# Substitutions in a minibinder against a bacterial CRISPR-associated protein

The target was a bacterial CRISPR-associated protein, or possibly one domain of it.

Target sequence: MYLVFSHSLTKEQEEDARKSLKIDKFIYMPDELKNIWANINPYGELPTDDIQKIKDYLYDNAKKGDFILIQGDFGAVFNLVKWCFENDFVPVYSTTKRVHQEKTLKSGQVESRKIFKHVNFRRYI

Starting minibinder: NDDERFLSNYGDGLNLLQQFGPDSPAGRIARRMRSLFNQYAAAERRAEARGRPTEAEDRELDRLHDEFQDAQHDFFREFRRQ

Predicted complex (target, then binder):
């Protein structure tokens, strides 16, 4: 599974990918491409030249039928997912639910925060 | 903060969906995505102004997030079919 993703997978996500998608290898992008994906400007036009670098990387390294995790800025996501459909890659994303996560502070107090917990890998189709 | 990440990821990016006509199946789903996102952003803004969401606000944010995620899936399914 190739990871077009600005974060590291959780253990839960890795376990689910191995079990449900039969993934044995997780391939993070080189740091330059990770930085591009993490820093898509939300204002103005989509940086298509920078996204093309990610497409070229995937074209050169991935094979037809490979799963590609794609999450981030929706403009970039839509552009890359469309390209995946045209190139016989399998674009997926992690579905999530908002849940409370408890954290024990150094004081011994329990604090609750909101997180998006992984549920399943879903295909963009 | 995961709420801030959600708002950032979908903010201006949903504007590209305006290219889909209002009478197309994909266009109808795109408008539903926009509506759900706007409701989420408004509810999150109200909760942040208070410092913490109420239980009812939390349930609304949970519902809106889940429906948005399903609408995004429906959009891509319809987009690929067309």
């Amino acid at each position: 599974m190739y990871l077009v993703f600005s974060h590291s997978l959780t253990k839960e996500q890795e376990e689910d990918a191995r079990k449900s998608l039969k993934i044995d290898k997780f391939i993070y992008m080189p740091d330059e491409l990770k930085n591009i994906w993490a820093n898509i400007n939300p204002y103005g036009e989509l940086p298509t030249d920078d996204i093309q670098k990610i497409k070229d990387y995937l074209y050169d390294n991935a094979k037809k039928g490979d799963f590609i995790l794609i999450q981030g800025d929706f403009g970039a996501v839509f552009n890359l997912v469309k390209w995946c459909f045209e190139n016989d890659f399998v674009p997926v994303y992690s579905t999530t639910k908002r849940v409370h996560q408890e954290k024990t502070l150094k004081s011994g107090q329990v604090e609750s925060r909101k997180i998006f917990k992984h549920v399943n890998f879903r295909r963009y189709i | 903060n995961d709420d801030e990440r959600f708002l950032s990821n979908y903010g201006d990016g949903l504007n590209l969906l305006q290219q889909f006509g209002p009478d197309s199946p994909a266009g109808r789903i795109a408008r539903r995505m926009r509506s759900l996102f706007n409701q989420y952003a408004a509810a999150e803004r109200r909760a942040e102004a208070r410092g913490r969401p109420t239980e009812a606000e939390d349930r609304e944010l949970d519902r809106l997030h889940d429906e948005f995620q399903d609408a995004q899936h429906d959009f891509f399914r319809e987009f690929r079919r067309q």

However plausible they seem, all structures and binding effects here were computed, not measured.

## Round 1: R5E, Q72M and R80H

Together, R5E, Q72M and R80H increased predicted affinity. In the binder's first helix, Glu5 preserved the hydrogen bond and packing that arginine had with target His7. In the third helix, His80 likewise stayed against target Phe85 and Ile125, while Met72 kept glutamine's contact with target Phe74 and also reached Tyr93. A flexible, nonpolar methionine suits such aromatic neighbours, although its share of the gain was not isolated. This design became the parent sequence.

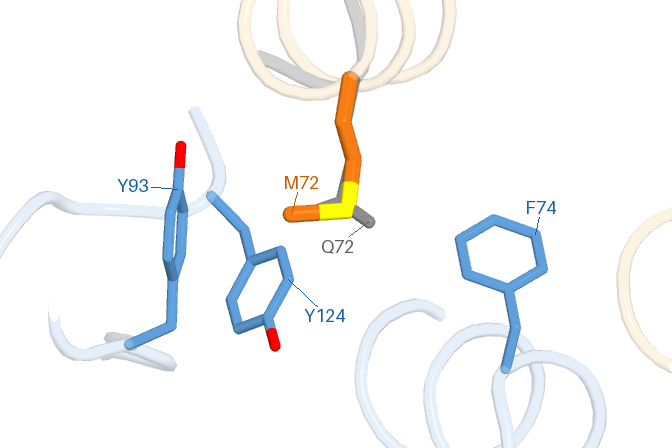
Q72M with target Phe74, Tyr93 and Tyr124, showing the old side chain in gray, the new one in orange and target residues in blue. Dashes in these pictures mark polar contacts in a single prediction; the text goes by what most predictions agree on, which may be fewer bonds.

## Round 2: F75E

F75E sharply decreased predicted affinity. Phe75, in the binder's third helix, had rested against target Phe78; with glutamate there, the complex could not be modelled reliably. Replacing an aromatic ring with a charge beside a hydrophobic surface was probably costly. The parent sequence was retained.

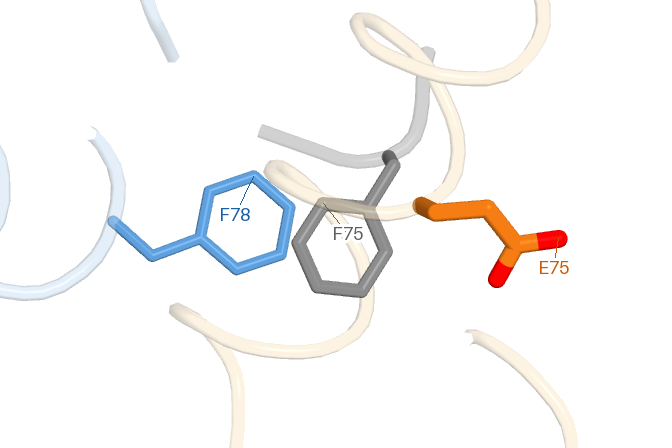
F75E beside target Phe78.

## Round 3: D3E, L17N and L61Q

With D3E, L17N and L61Q, predicted affinity fell steeply. In the binder's first helix, Glu3 failed to maintain aspartate's salt bridge to target Arg98 despite having the same charge, and polar Asn17 lost leucine's hydrophobic contact with target Phe74. Gln61, in the third helix, still lay against Arg98. Binder Tyr40 gained a hydrogen bond to that arginine, evidently without compensating. Either first-helix loss could have mattered, and the set was discarded.

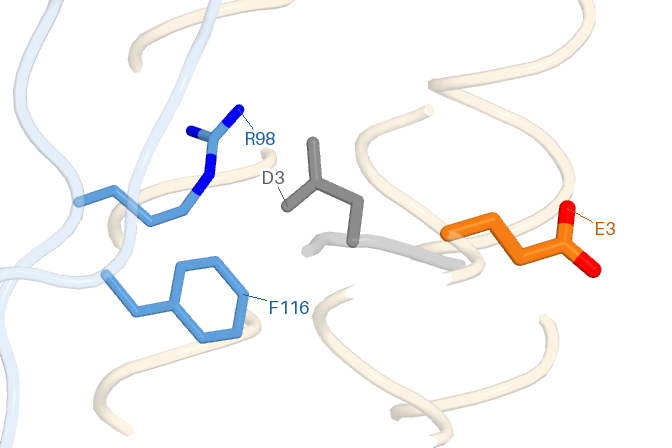
D3E with target Arg98 and Phe116.

## Round 4: L14K, M33Y and Q69Y

The combination of L14K, M33Y and Q69Y produced a large decrease in predicted affinity. Binder Leu14 had covered target Phe74, whereas Lys14 only grazed target Pro42 and Tyr43. Tyr33, in the second helix, kept methionine's contact with Phe74. Tyr69 preserved glutamine's contacts with target Thr95 and the Thr96 backbone, adding packing with Tyr93 and further hydrogen bonding to Thr96.

Meanwhile, binder Glu5 lost target His7, and binder Asp2 lost its hydrogen bond to the target Phe116 backbone. Disturbance of the first helix may have outweighed the gains at position 69. None of these substitutions was kept.

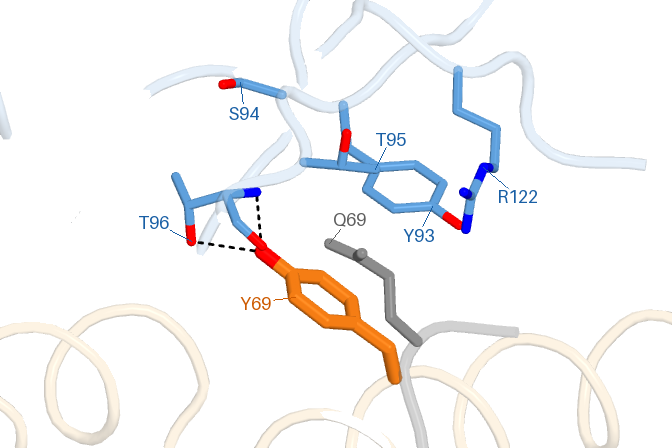
Q69Y with target Tyr93, Ser94, Thr95, Thr96 and Arg122.

## Round 5: E5D

Predicted affinity decreased with E5D. Binder Asp5 still hydrogen-bonded to target His7 but no longer packed against it, and some third-helix contacts with target Lys97 and Lys114 disappeared. Because aspartate has glutamate's charge but is shorter by a methylene, reduced reach was a plausible cause. Glu5 stayed in the parent sequence.

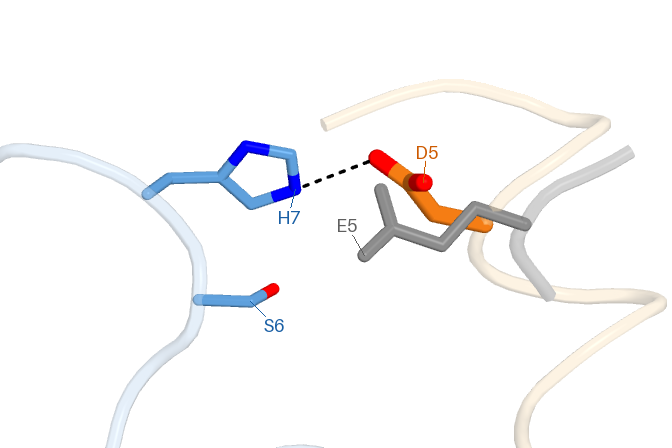
E5D beside target Ser6 and His7.

## Round 6: D2Y, F20P and D58G

Introducing D2Y, F20P and D58G lowered predicted affinity substantially. At the binder's amino terminus, Tyr2 touched target Phe116 but lacked aspartate's hydrogen bond to its backbone and the contact with Ile115. In the loop after the first helix, Pro20 gave up phenylalanine's contact with target Phe78, from which binder Leu16 also withdrew. Gly58, in the third helix, kept a backbone hydrogen bond to target Arg98 but had no side chain for the salt bridge or for packing against Lys114. With losses so widespread, no single cause could be assigned, and the parent sequence stood.

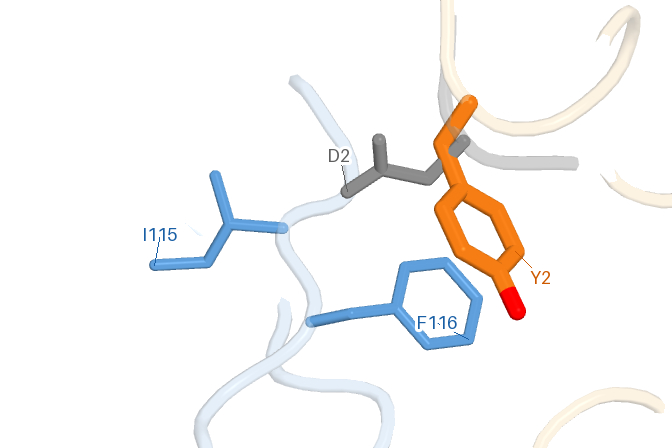
D2Y with target Ile115 and Phe116.

## Round 7: D12A

D12A left predicted affinity essentially unchanged. In the binder's first helix, Asp12 had lain against target Tyr43, and Ala12 touched both Tyr43 and Pro42. The carboxylate therefore seemed dispensable, and the added contact brought no clear benefit. Aspartate was retained.

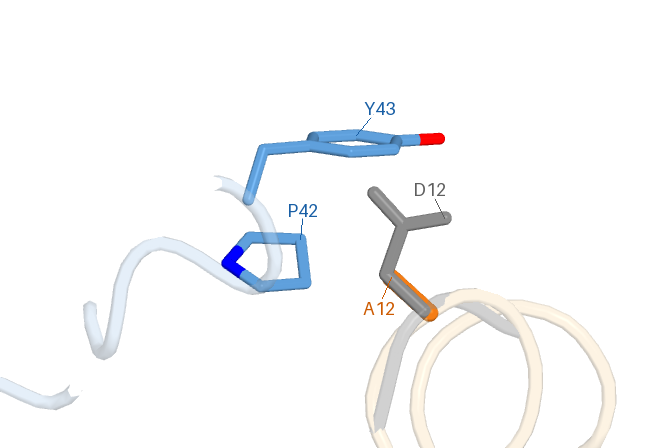
D12A beside target Pro42 and Tyr43.

## Round 8: E5K, L16K and Q69N

A decrease in predicted affinity followed E5K, L16K and Q69N. Binder Lys5 merely brushed target His7, so length alone did not secure that contact. Leu16 had sat against target Phe74, Gly75 and Phe78, but Lys16 contacted Leu46 instead, consistent with a charged group avoiding a hydrophobic patch. Asn69, shorter than glutamine, lost the contact with target Thr95 and the hydrogen bond to the Thr96 backbone. Neighbouring binder Asp70 also lost its salt bridge to target Arg122. The substitutions were not carried forward.

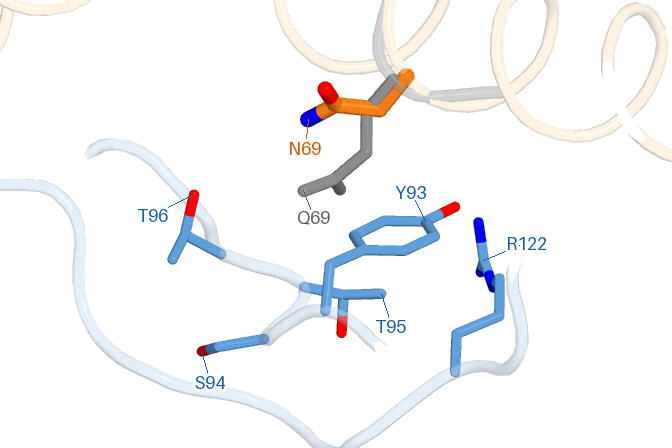
Q69N with target Tyr93, Ser94, Thr95, Thr96 and Arg122.

## Round 9: E5D, F6M and H80W

E5D, F6M and H80W together caused a steep drop in predicted affinity. Binder Asp5 exchanged target His7 for Phe116, while Met6 lost the contact that phenylalanine had made with Phe116. Binder Asp2 and Asp3 also let go of target Phe116 and Arg98, respectively. At the far end of the third helix, the larger Trp80 added target Val81 and Lys82 to histidine's partners, Phe85 and Ile125. Any benefit there was apparently outweighed by the loosened amino terminus, and the parent sequence was kept.

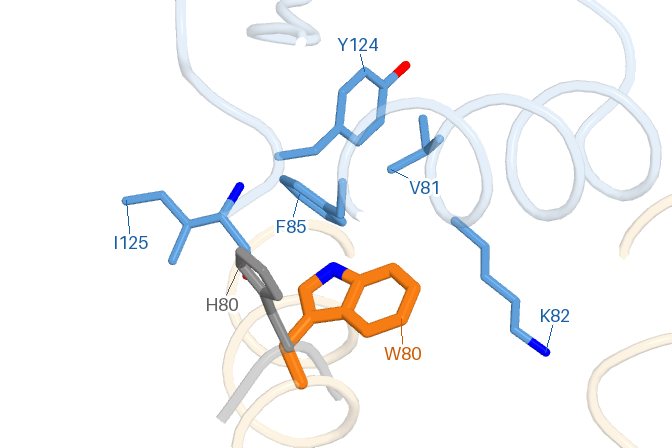
H80W with target Val81, Lys82, Phe85, Tyr124 and Ile125.

## Round 10: D58N

Predicted affinity held roughly steady with D58N. Binder Asn58 replaced the salt bridge to target Arg98 with a hydrogen bond, preserving both the backbone hydrogen bond to that residue and the packing against target Lys114. A neutral polar group of similar size seemed sufficient, perhaps because binder Asp3 and Asp62 already offered Arg98 negative charges. The parent sequence kept Asp58.

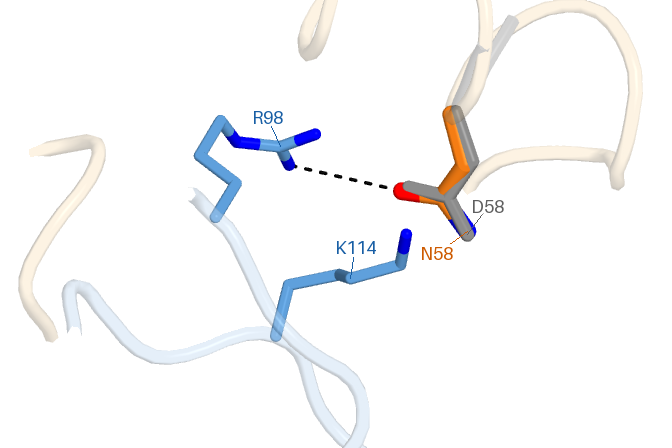
D58N with target Arg98 and Lys114.

## Round 11: F76N

F76N decreased predicted affinity greatly. Phe76, in the binder's third helix, had nestled among target Phe74, Phe78, Val81 and Tyr124. The asparagine variant yielded no trustworthy binding arrangement, so its contacts could not be described. A small polar amide presumably could not fill this hydrophobic site, and phenylalanine remained.

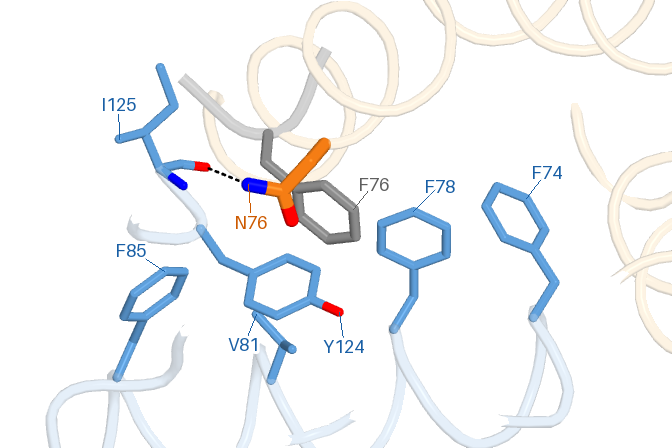
F76N with target Phe74, Phe78, Val81, Phe85, Tyr124 and Ile125.

## Round 12: Q69T, H73E and H80V

Predicted affinity was much lower after Q69T, H73E and H80V, all in the binder's third helix. The short, branched Thr69 lost glutamine's hold on target Thr95 and Thr96. Histidine at position 73 had simply rested against target Arg122; Glu73 formed a salt bridge with it and a hydrogen bond to Tyr93. However, binder Asp70 lost its own bridge to Arg122, suggesting an exchange of partners with little net gain. Val80 kept target Phe85 but lost Ile125, and binder Phe79 slipped off Phe85. The set was dropped.

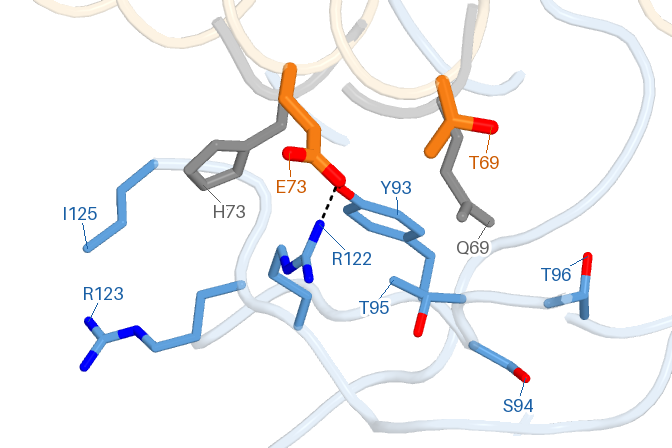
H73E and Q69T with target Tyr93, Thr95, Thr96, Arg122 and Ile125.

## Round 13: E5S, F20M and M72Y

E5S, F20M and M72Y brought a major decrease in predicted affinity. Binder Ser5 left target His7 for Phe116, while Met20 preserved the loop's contact with target Phe78. Tyr72 retained methionine's partners, target Phe74 and Tyr93, and added packing and a hydrogen bond with Tyr124. The binder shifted on the target, however, and its Asp2 and Asp3 lost their grip on Phe116 and Arg98. Either the bulkier tyrosine or the shorter serine might have prompted the movement. The parent sequence was unchanged.

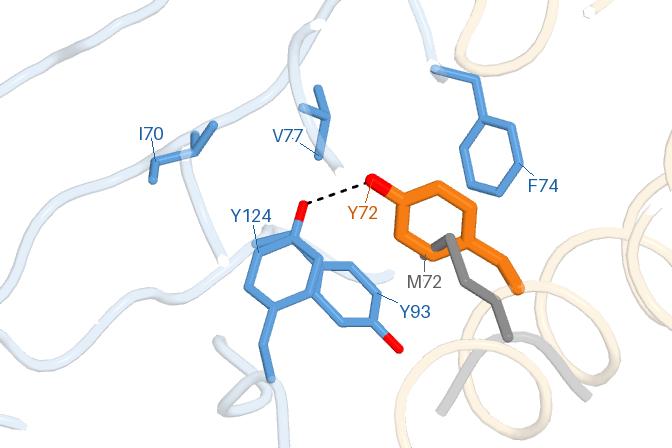
M72Y with target Ile70, Phe74, Val77, Tyr93 and Tyr124.

## Round 14: L16V

With L16V, predicted affinity increased. Binder Val16 touched the same target residues as leucine had: Phe74, Gly75 and Phe78. Nearby, binder Gly13 gained a backbone-to-backbone hydrogen bond with Gly75, and binder Leu17 reached Phe78. The smaller side chain may have let the first helix settle closer while keeping the patch hydrophobic. This variant became the parent sequence.

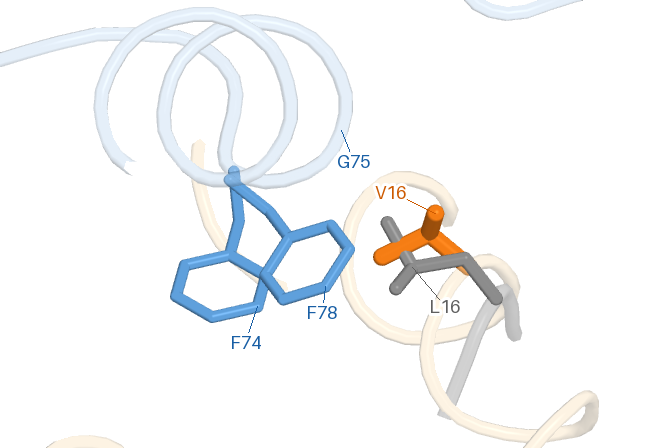
L16V with target Phe74, Gly75 and Phe78.

## Round 15: D2P, D62P and F75N

Combining D2P, D62P and F75N decreased predicted affinity severely. Binder Pro2 lay against target His7, abandoning aspartate's contacts with Ile115 and Phe116, and binder Phe6 lost Phe116 too. Pro62 could not reproduce aspartate's salt bridges to target Arg98 and Lys114; lacking a backbone amide hydrogen, it may also have disrupted the third helix. Asn75 scarcely reached target Phe78, where phenylalanine had packed. This agreed with round 2, although the three effects could not be separated. All were rejected.

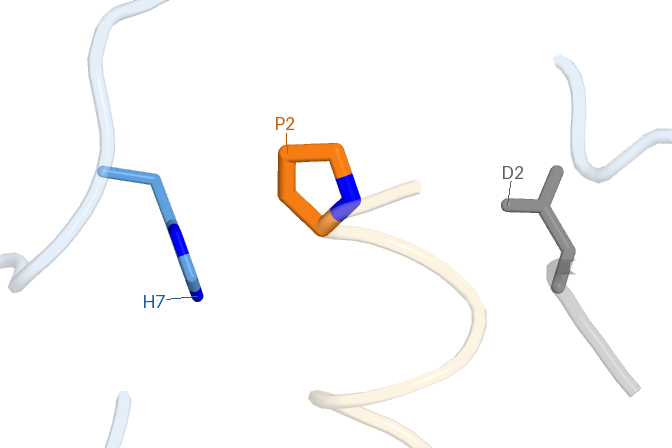
D2P beside target His7, with the old binder superimposed on the new pose.

## Round 16: D12R

D12R made no appreciable difference to predicted affinity. Binder Asp12 touched target Pro42 in this parent sequence, and Arg12 extended to Tyr43 as well. As in round 7, charge here seemed unimportant. The hydrogen bond between binder Gly13 and target Gly75 disappeared without evident cost, so that bond alone may not have explained the L16V gain. Asp12 was kept.

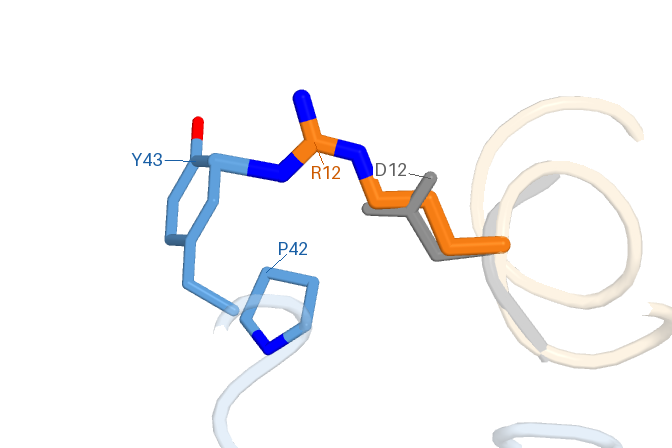
D12R beside target Pro42 and Tyr43.

## The resulting design

The best design came from round 14 and carried R5E, L16V, Q72M and R80H. Its predicted affinity was far higher than that of the starting minibinder, and its interface was modelled with confidence.

Final minibinder: NDDEEFLSNYGDGLNVLQQFGPDSPAGRIARRMRSLFNQYAAAERRAEARGRPTEAEDRELDRLHDEFQDAMHDFFREFHRQ

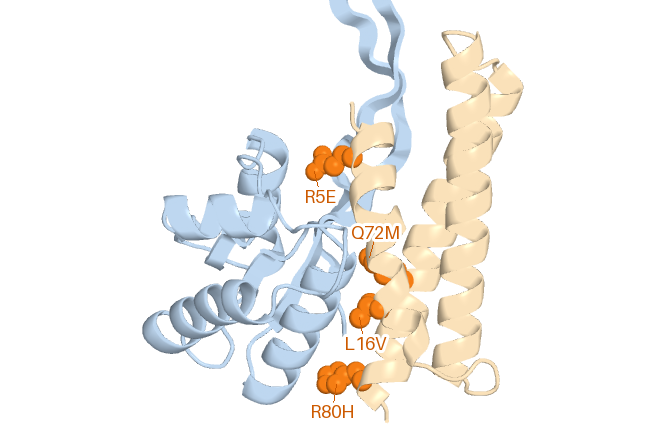
The whole final complex, with the target in pale blue, the binder in pale orange and side chains differing from the start as orange spheres.

## What the predictions favored

Above all, the predictions favored hydrophobic coverage of the target helix bearing Phe74, Phe78, Val81 and Phe85. The clearest evidence was for phenylalanine at binder positions 75 and 76, where single charged or polar replacements were very costly, and for the compact Val16 over leucine. Binder Leu14, Leu17, Phe20, Met72 and Phe79 extended this surface, with His80 at its end, though their individual contributions were not isolated.

At the binder's amino terminus, the favored designs had Asp2 and Phe6 against target Phe116, Asp3 paired with Arg98, and Glu5, preferred to aspartate, at His7. Along the third helix, they kept Gln69 reaching the target Thr96 backbone and acidic residues at 62, 66 and 70 facing target Arg98, Lys114, Lys97 and Arg122. Binder position 58 accepted asparagine, and position 12 tolerated alanine or arginine.

The predictions argued against polar or charged groups on the hydrophobic face and, less directly, against prolines at contact positions, shorter side chains at position 69, and bulky additions whose new contacts came with a loosened amino terminus.